The starting design was an antibody Fv modelled in complex with an Arc-like DNA binding domain-containing protein.

Target sequence: MSYLDTTELLQNQDTWKRSQVRLPNSLYQVVAKYAEDKSMSLNTAIIHLLDIGLVRETERIQSIRELKRALNEANAKMQALENQSE

Starting design: VH: EVQLLESGGGLVQPGGSLRLSCAASGFTFSRSMMSWVRQAPGKGLEWVSSISGFGIVIYYADSVKGRFTISRDNSKNTLYLQMNSLRAEDTAVYYCARHILNLERFYWYMPVWGQGTTVTVSS VL: QAVLTQPASLSASPGASASLTCTLRSGFSVGAYPIYWYQQKPGSPPQYLLRYDSDSDKQQGSGVPSRFSGSKDASANAGILLISGLQSEDEADYYCMILHSSREVFGGGTKLTVL

Folding the sequences together gives this model.
């Protein structure tokens, strides 16, 4: 098994998928600058930004769950205090 | 078949260094967030460090910051942990663990762990 | 102070049920965190059992029997792993875990003995 074949393939069936996307020109320029500053291809820059985005999005979702639960607990405490003071 | 195999453990004196490796096969390594988790003899599990699929986002436990460096080489399907300034409390079995992203709910979970490699730090 | 607290040990009889608790420290709400559970037998790495957030948002690990289930007790601020129909093979250490700020936080583990 060649080194290159193993490195580039995920379970031999998971080659890189080709996708076509349209980017607003201003976003394209920012991503192109990111790629230039890091000495990488535009395709690699997109992959790196998606890598960051996936991590940050899972963090954002968890933070929202934390805030929603804290609000629900605060509301329940307020309602319990109101009932006690009748 | 998804497999993770750790290596590089051993006996080292305090202040010494070791580099752990985790060889991965059977999945797209570059799409997986990876972690190191350790377990001291007779103790529980302690998360050490995590690294995103392309190495851009990295986290460390406070107990190892500044001494340990996590890295990955996606061309070799290998995860690394460089451990410097080792202390007795670093003695543990070190596991690598693979995260999988659940696409329906958008969360990471760790169903696959390696067999571990043992690090002993003693004079 | 530990973020997740588990009792050090628990014993139960074959065929009975065991309820393992994972209590979150004050300042953490069990309702905000999916609770992950792992089983570890002597000499082996941990194995993923399940994730529980709510009855509509849960996941059983591959090959994990349905007699393992998760729940939460909001009044105790705790995640719960229920093991029904206990078998001798269920004797193991059990760890809970949450993801907080993208960091895995483990409980201290519970040693379950099946007598």
């Amino acid at each position: 098994m060649s080194y290159l074949d193993t490195t580039e393939l995920l379970q031999n069936q998971d080659t890189w998928k080709r996708s076509q996307v349209r980017l607003p020109n201003s976003l394209y320029q920012v991503v192109a600058k990111y790629a230039e500053d890091k000495s990488m291809s535009l395709n690699t820059a997109i992959i790196h930004l998606l890598d960051i985005g996936l991590v940050r999005e899972t963090e954002r979702i968890q933070s929202i769950r934390e805030l929603k639960r804290a609000l629900n607990e605060a509301n329940a405490k307020m309602q319990a205090l109101e009932n006690q003071s009748e | 078949e998804v497999q993770l195999l750790e290596s590089g453990g051993g006996l080292v004196q305090p202040g010494g260094s070791l580099r752990l490796s985790c060889a991965a096969s059977g999945f797209t390594f570059s799409r997986s967030m990876m972690s190191w988790v350790r377990q001291a003899p007779g103790k529980g599990l302690e998360w050490v460090s995590s690294i995103s699929g392309f190495g851009i986002v990295i986290y460390y436990a406070d107990s190892v910051k500044g001494r340990f460096t996590i890295s990955r080489d996606n061309s070799k399907n290998t995860l690394y942990l460089q451990m410097n300034s080792l202390r007795a409390e670093d003695t543990a079995v070190y596991y690598c663990a693979r995260h999988i992203l659940n696409l329906e709910r958008f969360y990471w979970y760790m169903p696959v762990w390696g067999q571990g490699t043992t690090v002993t730090v003693s004079s | 102070q530990a973020v997740l607290t588990q009792p050090a040990s628990l014993s139960a009889s074959p065929g009975a049920s065991a309820s393992l608790t994972c209590t979150l420290r004050s300042g953490f709400s069990v309702g905000a965190y999916p609770i992950y559970w792992y089983q570890q037998k002597p000499g082996s790495p941990p194995q993923y059992l399940l994730r529980y957030d709510s009855d509509s948002d849960k996941q059983q690990g591959s090959g994990v029997p349905s007699r393992f289930s998760g729940s939460k007790d909001a009044s105790a601020n705790a995640g719960i792993l229920l093991i029904s129909g206990l078998q001798s093979e269920d004797e193991a250490d059990y760890y809970c875990m949450i993801l907080h700020s993208s960091r895995e936080v483990f409980g201290g583990g519970t040693k379950l003995t099946v007598l």

All structures and binding effects described here were inferred by computation, and none was observed in an experiment. Residues are numbered sequentially along each chain, without an antibody numbering scheme. The prefixes H: and L: mark the binder's heavy and light chains, and residues without a prefix belong to the target.

The Fv lay along a helical stretch of the target from I47 to E73. At one end, CDR-H2 surrounded D51, which was hydrogen-bonded to H:S52 and to the backbone of H:G53 and H:F54. Around it, H:F54, H:I56, H:V57 and the CDR-H1 residue H:M33 covered a largely nonpolar patch formed by target I47, H48, I52 and V55. Further along, H:Y59 hydrogen-bonded to R56 and E59, while H:F106 and H:W108 of CDR-H3 together covered target L54, E57, T58 and I61.

The light chain met a more polar surface. L:D53 formed a salt bridge with R65, and hydrogen bonds linked L:S102 to E59, the L:A32 backbone to Q62, L:Y33 and L:H100 to E66, and L:S29 to E73. Each mutant was made from, and compared with, the best design up to that point, called the template.

## Mutant 1: H:F27M + H:F54N

The pair H:F27M + H:F54N reduced predicted binding, and the starting design remained the template. H:F54 had rested against target I47, H48 and D51, whereas H:F27 in CDR-H1 had only grazed target L10. The mutant could not be placed reliably, so its contacts were unknown. Replacing an aromatic ring with a small polar amide plausibly uncovered the nonpolar patch, although neither mutation was tested alone.

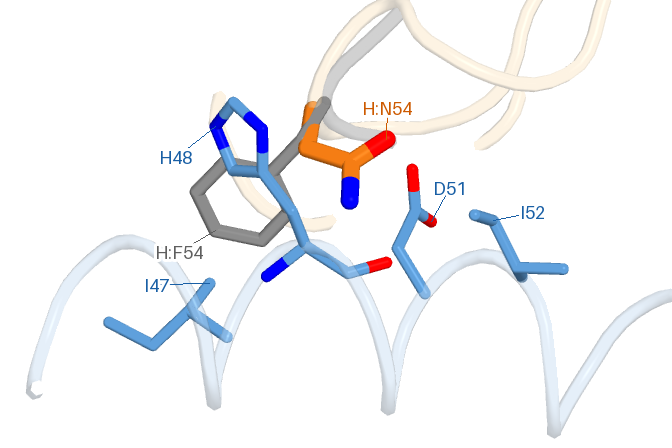
H:F54N overlaid on the template's pose, with the old side chain in gray, the new one in orange, and target I47, H48, D51 and I52 in blue. Dashes in these pictures mark polar contacts in a single prediction; a bond that most other predictions lack is treated as absent in the text.

## Mutant 2: L:S101F

With L:S101F the modelled interaction got stronger, and this mutant became the template. The serine in CDR-L3 had made no consistent contact, but the phenylalanine lay against E59. The binder also shifted, gaining hydrogen bonds from the H:G55 backbone to D51 and from the L:G31 backbone to R65. Glutamate has a short hydrocarbon stem that a ring can cover, so the gain may have reflected both this added packing and the new pose.

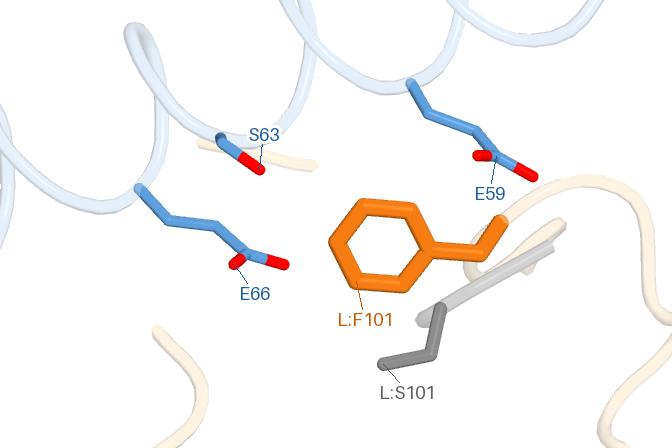
L:S101F with target E59, S63 and E66.

## Mutant 3: L:D53S

L:D53S was predicted to be harmful and was not kept. The CDR-L2 aspartate had paired with R65, while the shorter, neutral serine found no lasting partner. As the pose moved, the hydrogen bonds from L:S29 to E73 and from L:G31 to R65 disappeared, and H:R105 came close to the similarly charged R65. The salt bridge therefore appeared to help position the light chain as well as offset the arginine's charge.

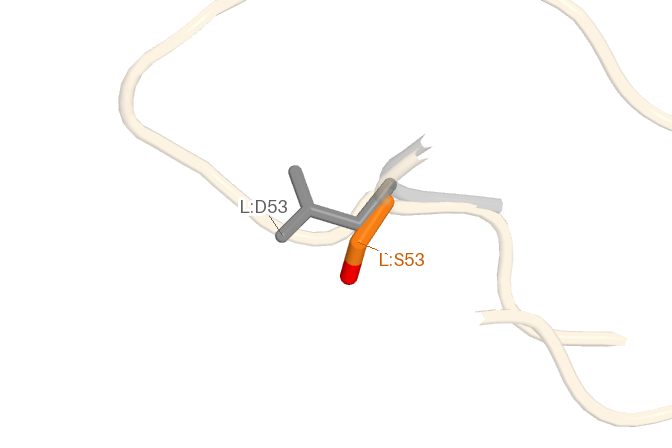
L:D53S, with the template overlaid on the mutant's pose and no target residue near enough to draw.

## Mutant 4: H:G53D

By the model, H:G53D was far less likely to bind, and it was discarded. The glycine had hydrogen-bonded to D51 through its backbone. No dependable complex emerged for the mutant, leaving no new contacts to examine. One likely cause was repulsion, since the mutation put a carboxylate into the loop that held the negatively charged D51.

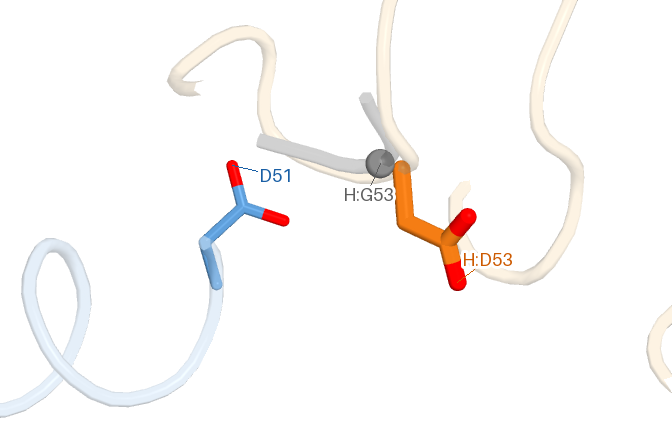
H:G53D overlaid on the template's pose, beside target D51.

## Mutant 5: H:G53M

H:G53M, at the same position, outperformed the template in silico and was carried forward alongside L:S101F. Methionine preserved the backbone hydrogen bond to D51 and added contact with target L54. A flexible, nonpolar side chain suits a leucine neighbor, which probably explained the gain. The position evidently had room for a side chain, supporting the inference that aspartate had been penalized for its charge rather than its size.

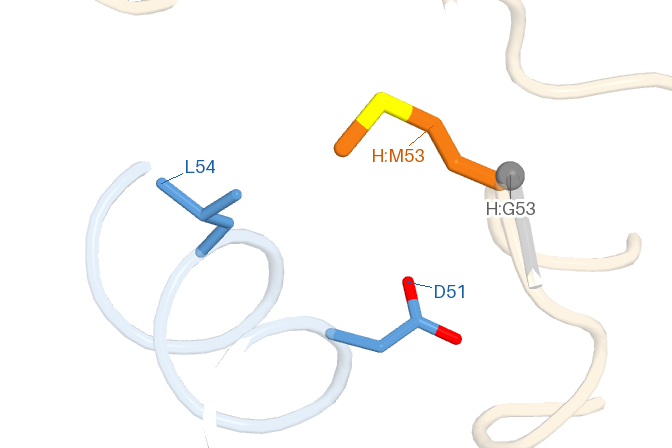
H:G53M with target D51 and L54.

## Mutant 6: H:E104P

Predicted binding was essentially unchanged by H:E104P, so the template was retained. Neither glutamate nor proline at this CDR-H3 position engaged the target persistently. A hydrogen bond appeared elsewhere, between the H:S75 backbone and Q13, without evident benefit. The loop seemed to tolerate both the lost charge and a more constrained backbone here.

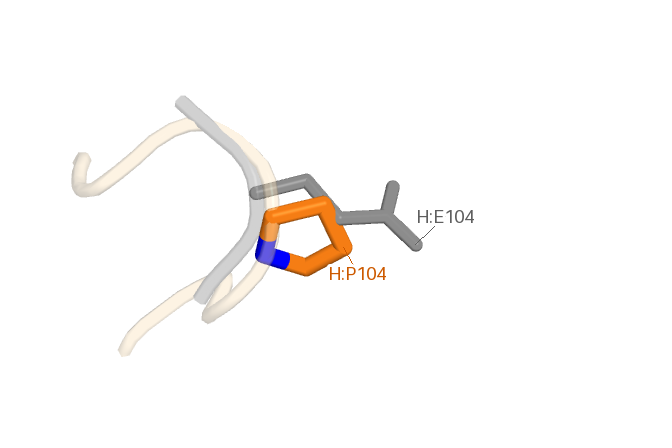
H:E104P, with no target residue close enough to show.

## Mutant 7: L:S29L

L:S29L was predicted to be harmless, but it offered no advantage and was not adopted. The CDR-L1 serine had contacted R69 and hydrogen-bonded to E73. Leucine stayed against R69 and reached A70, but had no hydroxyl for E73. The extra nonpolar contact may have roughly compensated for the lost bond at this edge of the interface.

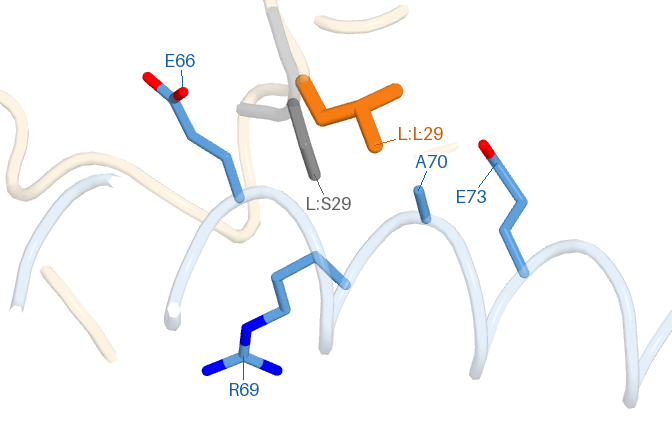
L:S29L with target E66, R69, A70 and E73.

## Mutant 8: L:G27A

After L:G27A, the modelled interaction was about as strong as before, and the template stayed in place. This CDR-L1 position had no regular contact with the target as either glycine or alanine. The added methyl group apparently neither filled a gap nor disturbed the neighboring contact residues.

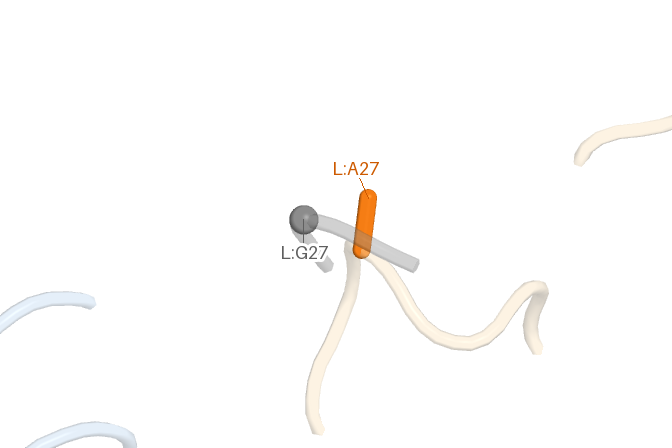
L:G27A, with no target residue within drawing range.

## Mutant 9: H:V57E + H:Y107S

The double mutant H:V57E + H:Y107S underperformed in silico and was dropped. Like the valine, H:E57 lay against I52 and V55, and it also formed a salt bridge with R56. In CDR-H3, serine lost the tyrosine's marginal contact with R65. The cost of holding a charge against nonpolar residues may have exceeded the value of the new salt bridge, but the loss of the tyrosine could also have contributed.

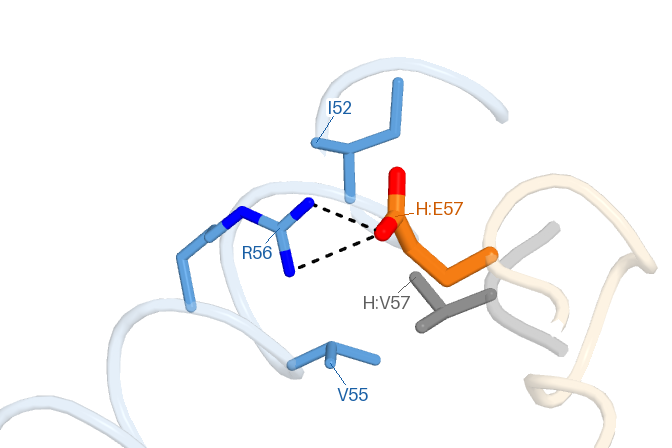
H:V57E with target I52, V55 and R56.

## Mutant 10: H:S30D + L:F101S

Combining H:S30D + L:F101S weakened the modelled interaction, and neither mutation was kept. In the template, H:S30 hydrogen-bonded to D14 in a target loop, and L:F101 lay against E59 and Q62. The new aspartate only brushed W16, and the restored serine lost the ring's contacts. The pose shifted, taking H:T28 off D14 and bringing L:A32 against R69.

Undoing the favorable mutation of mutant 2 probably accounted for some of the decline. Repulsion between H:D30 and target D14 may have added to it, though the effects were not separated.

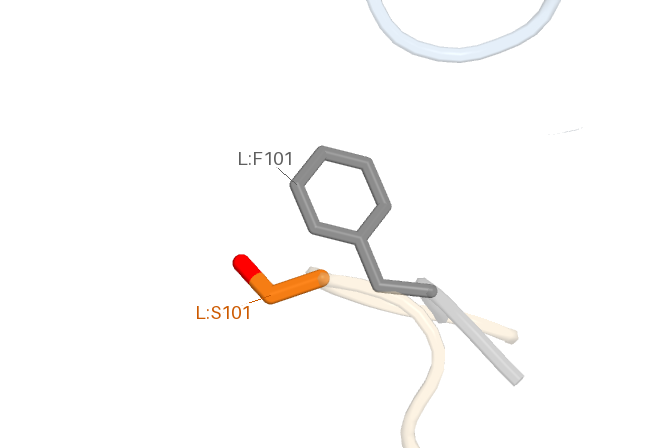
L:F101S, with the template superposed on the mutant's pose and no target residue near enough to include.

## Mutant 11: H:G55I

H:G55I sharply reduced predicted binding and was rejected. Isoleucine kept the glycine's backbone hydrogen bond to D51 and touched target L4, but the binder sat differently. H:F54 gained contact with target L9, and H:N74 with E8. Meanwhile, H:T28 and H:S30 let go of D14, and H:M53 lost its backbone bond to D51.

Glycine can adopt backbone angles that are unfavorable for a branched residue, so isoleucine may have distorted the turn around D51. The new contacts near the target's N-terminus did not make up for the losses.

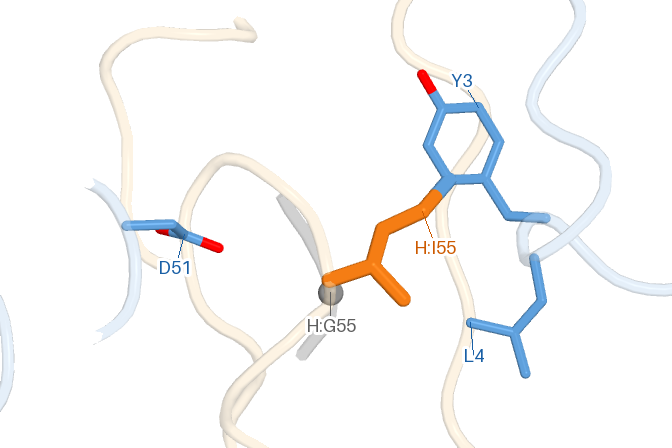
H:G55I with target Y3, L4 and D51, shown with the template overlaid on the mutant's pose.

## Mutant 12: H:V57T

The model rated H:V57T less likely to bind, leaving the template as it was. Valine had contacted both I52 and V55, whereas threonine kept only V55. The contacts of H:T28 and H:S30 with D14 were lost, as was the H:M53 backbone bond to D51. Because threonine resembles valine in shape but swaps a methyl for a hydroxyl, the result suggested a preference for a nonpolar side chain here, consistent with mutant 9.

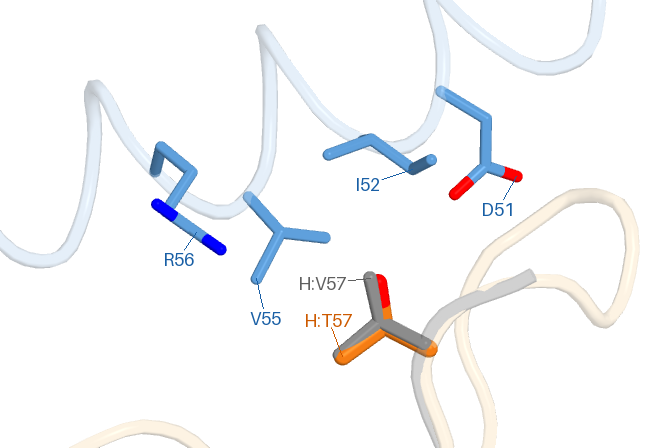
H:V57T with target D51, I52, V55 and R56.

## Mutant 13: L:G27N

L:G27N performed on a par with the template in silico and was not carried forward. Asparagine, like glycine and alanine, formed no stable contact with the target. A backbone-to-backbone hydrogen bond arose between H:T28 and Q11 without altering the outcome. The position again appeared indifferent to modest side chains.

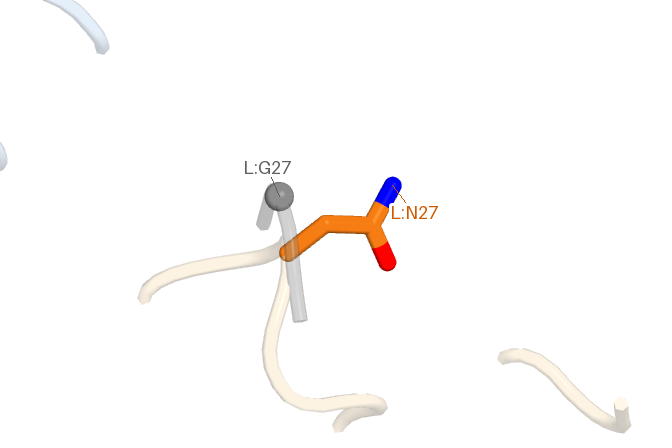
L:G27N, with no target residue close enough to appear.

## Mutant 14: H:I56D

Predicted binding fell with H:I56D, and the template kept its isoleucine. Aspartate maintained the contacts with target H48, D51 and I52, including the backbone bond to D51, and added a hydrogen bond to that histidine. However, its carboxylate sat close to that of D51, and elsewhere L:K72 approached R65. Repulsion and poorer nonpolar coverage of I52 probably outweighed the added bond, echoing the aspartate in mutant 4.

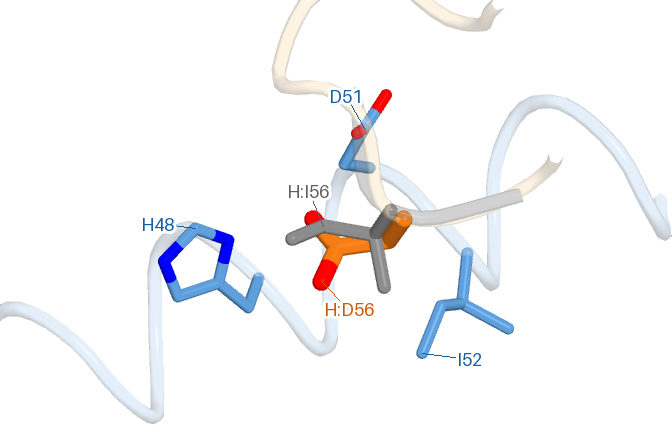
H:I56D with target H48, D51 and I52.

## Mutant 15: H:S52P + H:F106I

Together, H:S52P + H:F106I were predicted to be very harmful, and both were discarded. H:S52 had hydrogen-bonded to D51, and H:F106 had covered target L54, E57 and I61. The mutant's placement was too uncertain to assign contacts. Proline lacks both a hydroxyl and a backbone NH, so it could have broken the bond to D51 and reshaped CDR-H2. The pairing left each mutation's share unresolved.

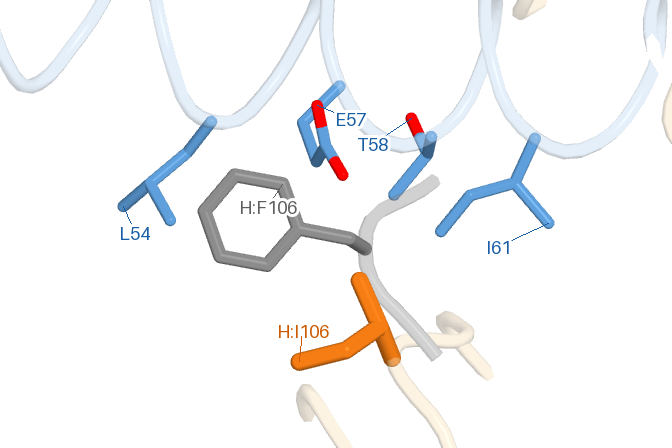
H:F106I with target L54, E57, T58 and I61.

## Mutant 16: H:F106P

H:F106P left predicted binding about the same and did not replace the template. Proline touched T58 and I61, giving up the ring's contacts with target L54 and E57. In a shifted pose, H:L101 met target L54 and T58, and H:L103 met E57, while H:S30 lost its bond to D14. Neighboring CDR-H3 leucines thus appeared to take over the vacated surface. This tolerance made H:S52P the likelier problem in mutant 15, although H:F106I was never tested alone.

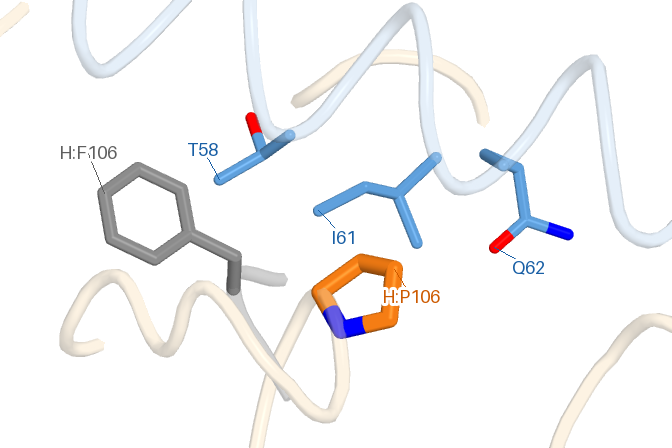
H:F106P with target T58, I61 and Q62, shown with the template superposed on the mutant's pose.

## Mutant 17: H:I56M + L:H100R

H:I56M + L:H100R improved predicted binding, and the mutant became the template. Methionine preserved the isoleucine's contacts with target H48, D51 and I52, along with the backbone bond to D51. L:H100, bonded to E66 in the starting design, no longer had a consistent partner in the template, and arginine formed a salt bridge with that glutamate. L:A32 gained contact with R69 and lost its backbone bond to Q62. A long, positive side chain reaching E66 was the most apparent explanation, but a better fit of methionine could not be excluded.

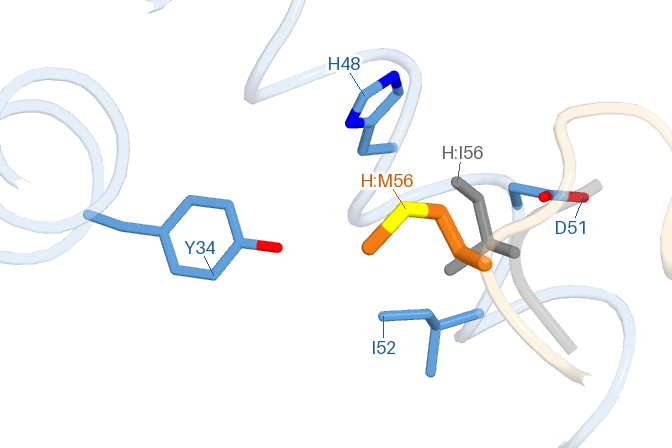
H:I56M with target Y34, H48, D51 and I52.

## The final design and the target's preferences

The best design overall was mutant 17, which carried H:G53M + H:I56M + L:H100R + L:S101F. It far outperformed the starting design in silico, and its interface was predicted with moderate confidence.

Final design: VH: EVQLLESGGGLVQPGGSLRLSCAASGFTFSRSMMSWVRQAPGKGLEWVSSISMFGMVIYYADSVKGRFTISRDNSKNTLYLQMNSLRAEDTAVYYCARHILNLERFYWYMPVWGQGTTVTVSS VL: QAVLTQPASLSASPGASASLTCTLRSGFSVGAYPIYWYQQKPGSPPQYLLRYDSDSDKQQGSGVPSRFSGSKDASANAGILLISGLQSEDEADYYCMILRFSREVFGGGTKLTVL

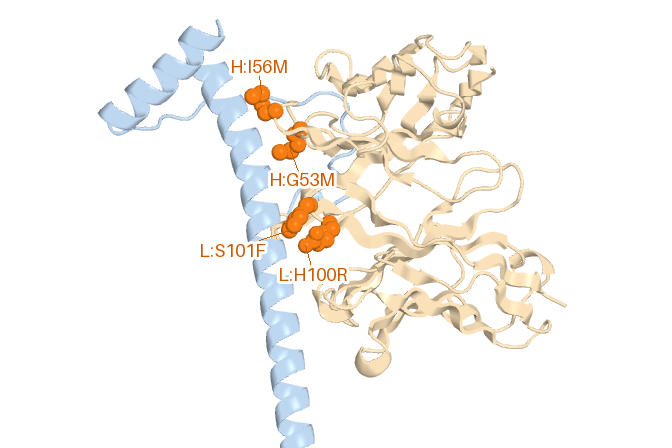
The whole final complex, with the target in pale blue, the binder in pale orange, and side chains that differ from the starting design as orange spheres.

The predictions favored a CDR-H2 that held D51 through H:S52 and the backbone from H:M53 to H:M56, with glycine at H:55. Around these bonds they favored nonpolar side chains: methionine at H:53, isoleucine or methionine at H:56, valine at H:57 and, less certainly, phenylalanine at H:54. H:Y59 and H:W108 supplied hydrogen bonds in the middle of the site but were never varied, and H:T28 and H:S30 engaged the target loop around D14.

On the light chain, the predictions favored an aromatic ring at L:101 against E59 and Q62, and an acid at L:53 opposite R65. Arginine at L:100 suited E66, although it was assessed only together with H:I56M. Positions L:27, L:29, H:104 and H:106 tolerated the single mutations tried, without gain.

The model disfavored removing the charge partner of R65, placing acids beside D51, making the residues over I47, I52 and V55 polar, and putting a bulky residue at H:55 or, probably, proline at H:52. Mutants that gained a hydrogen bond or salt bridge by bringing a charge onto that nonpolar patch were still predicted to bind less well.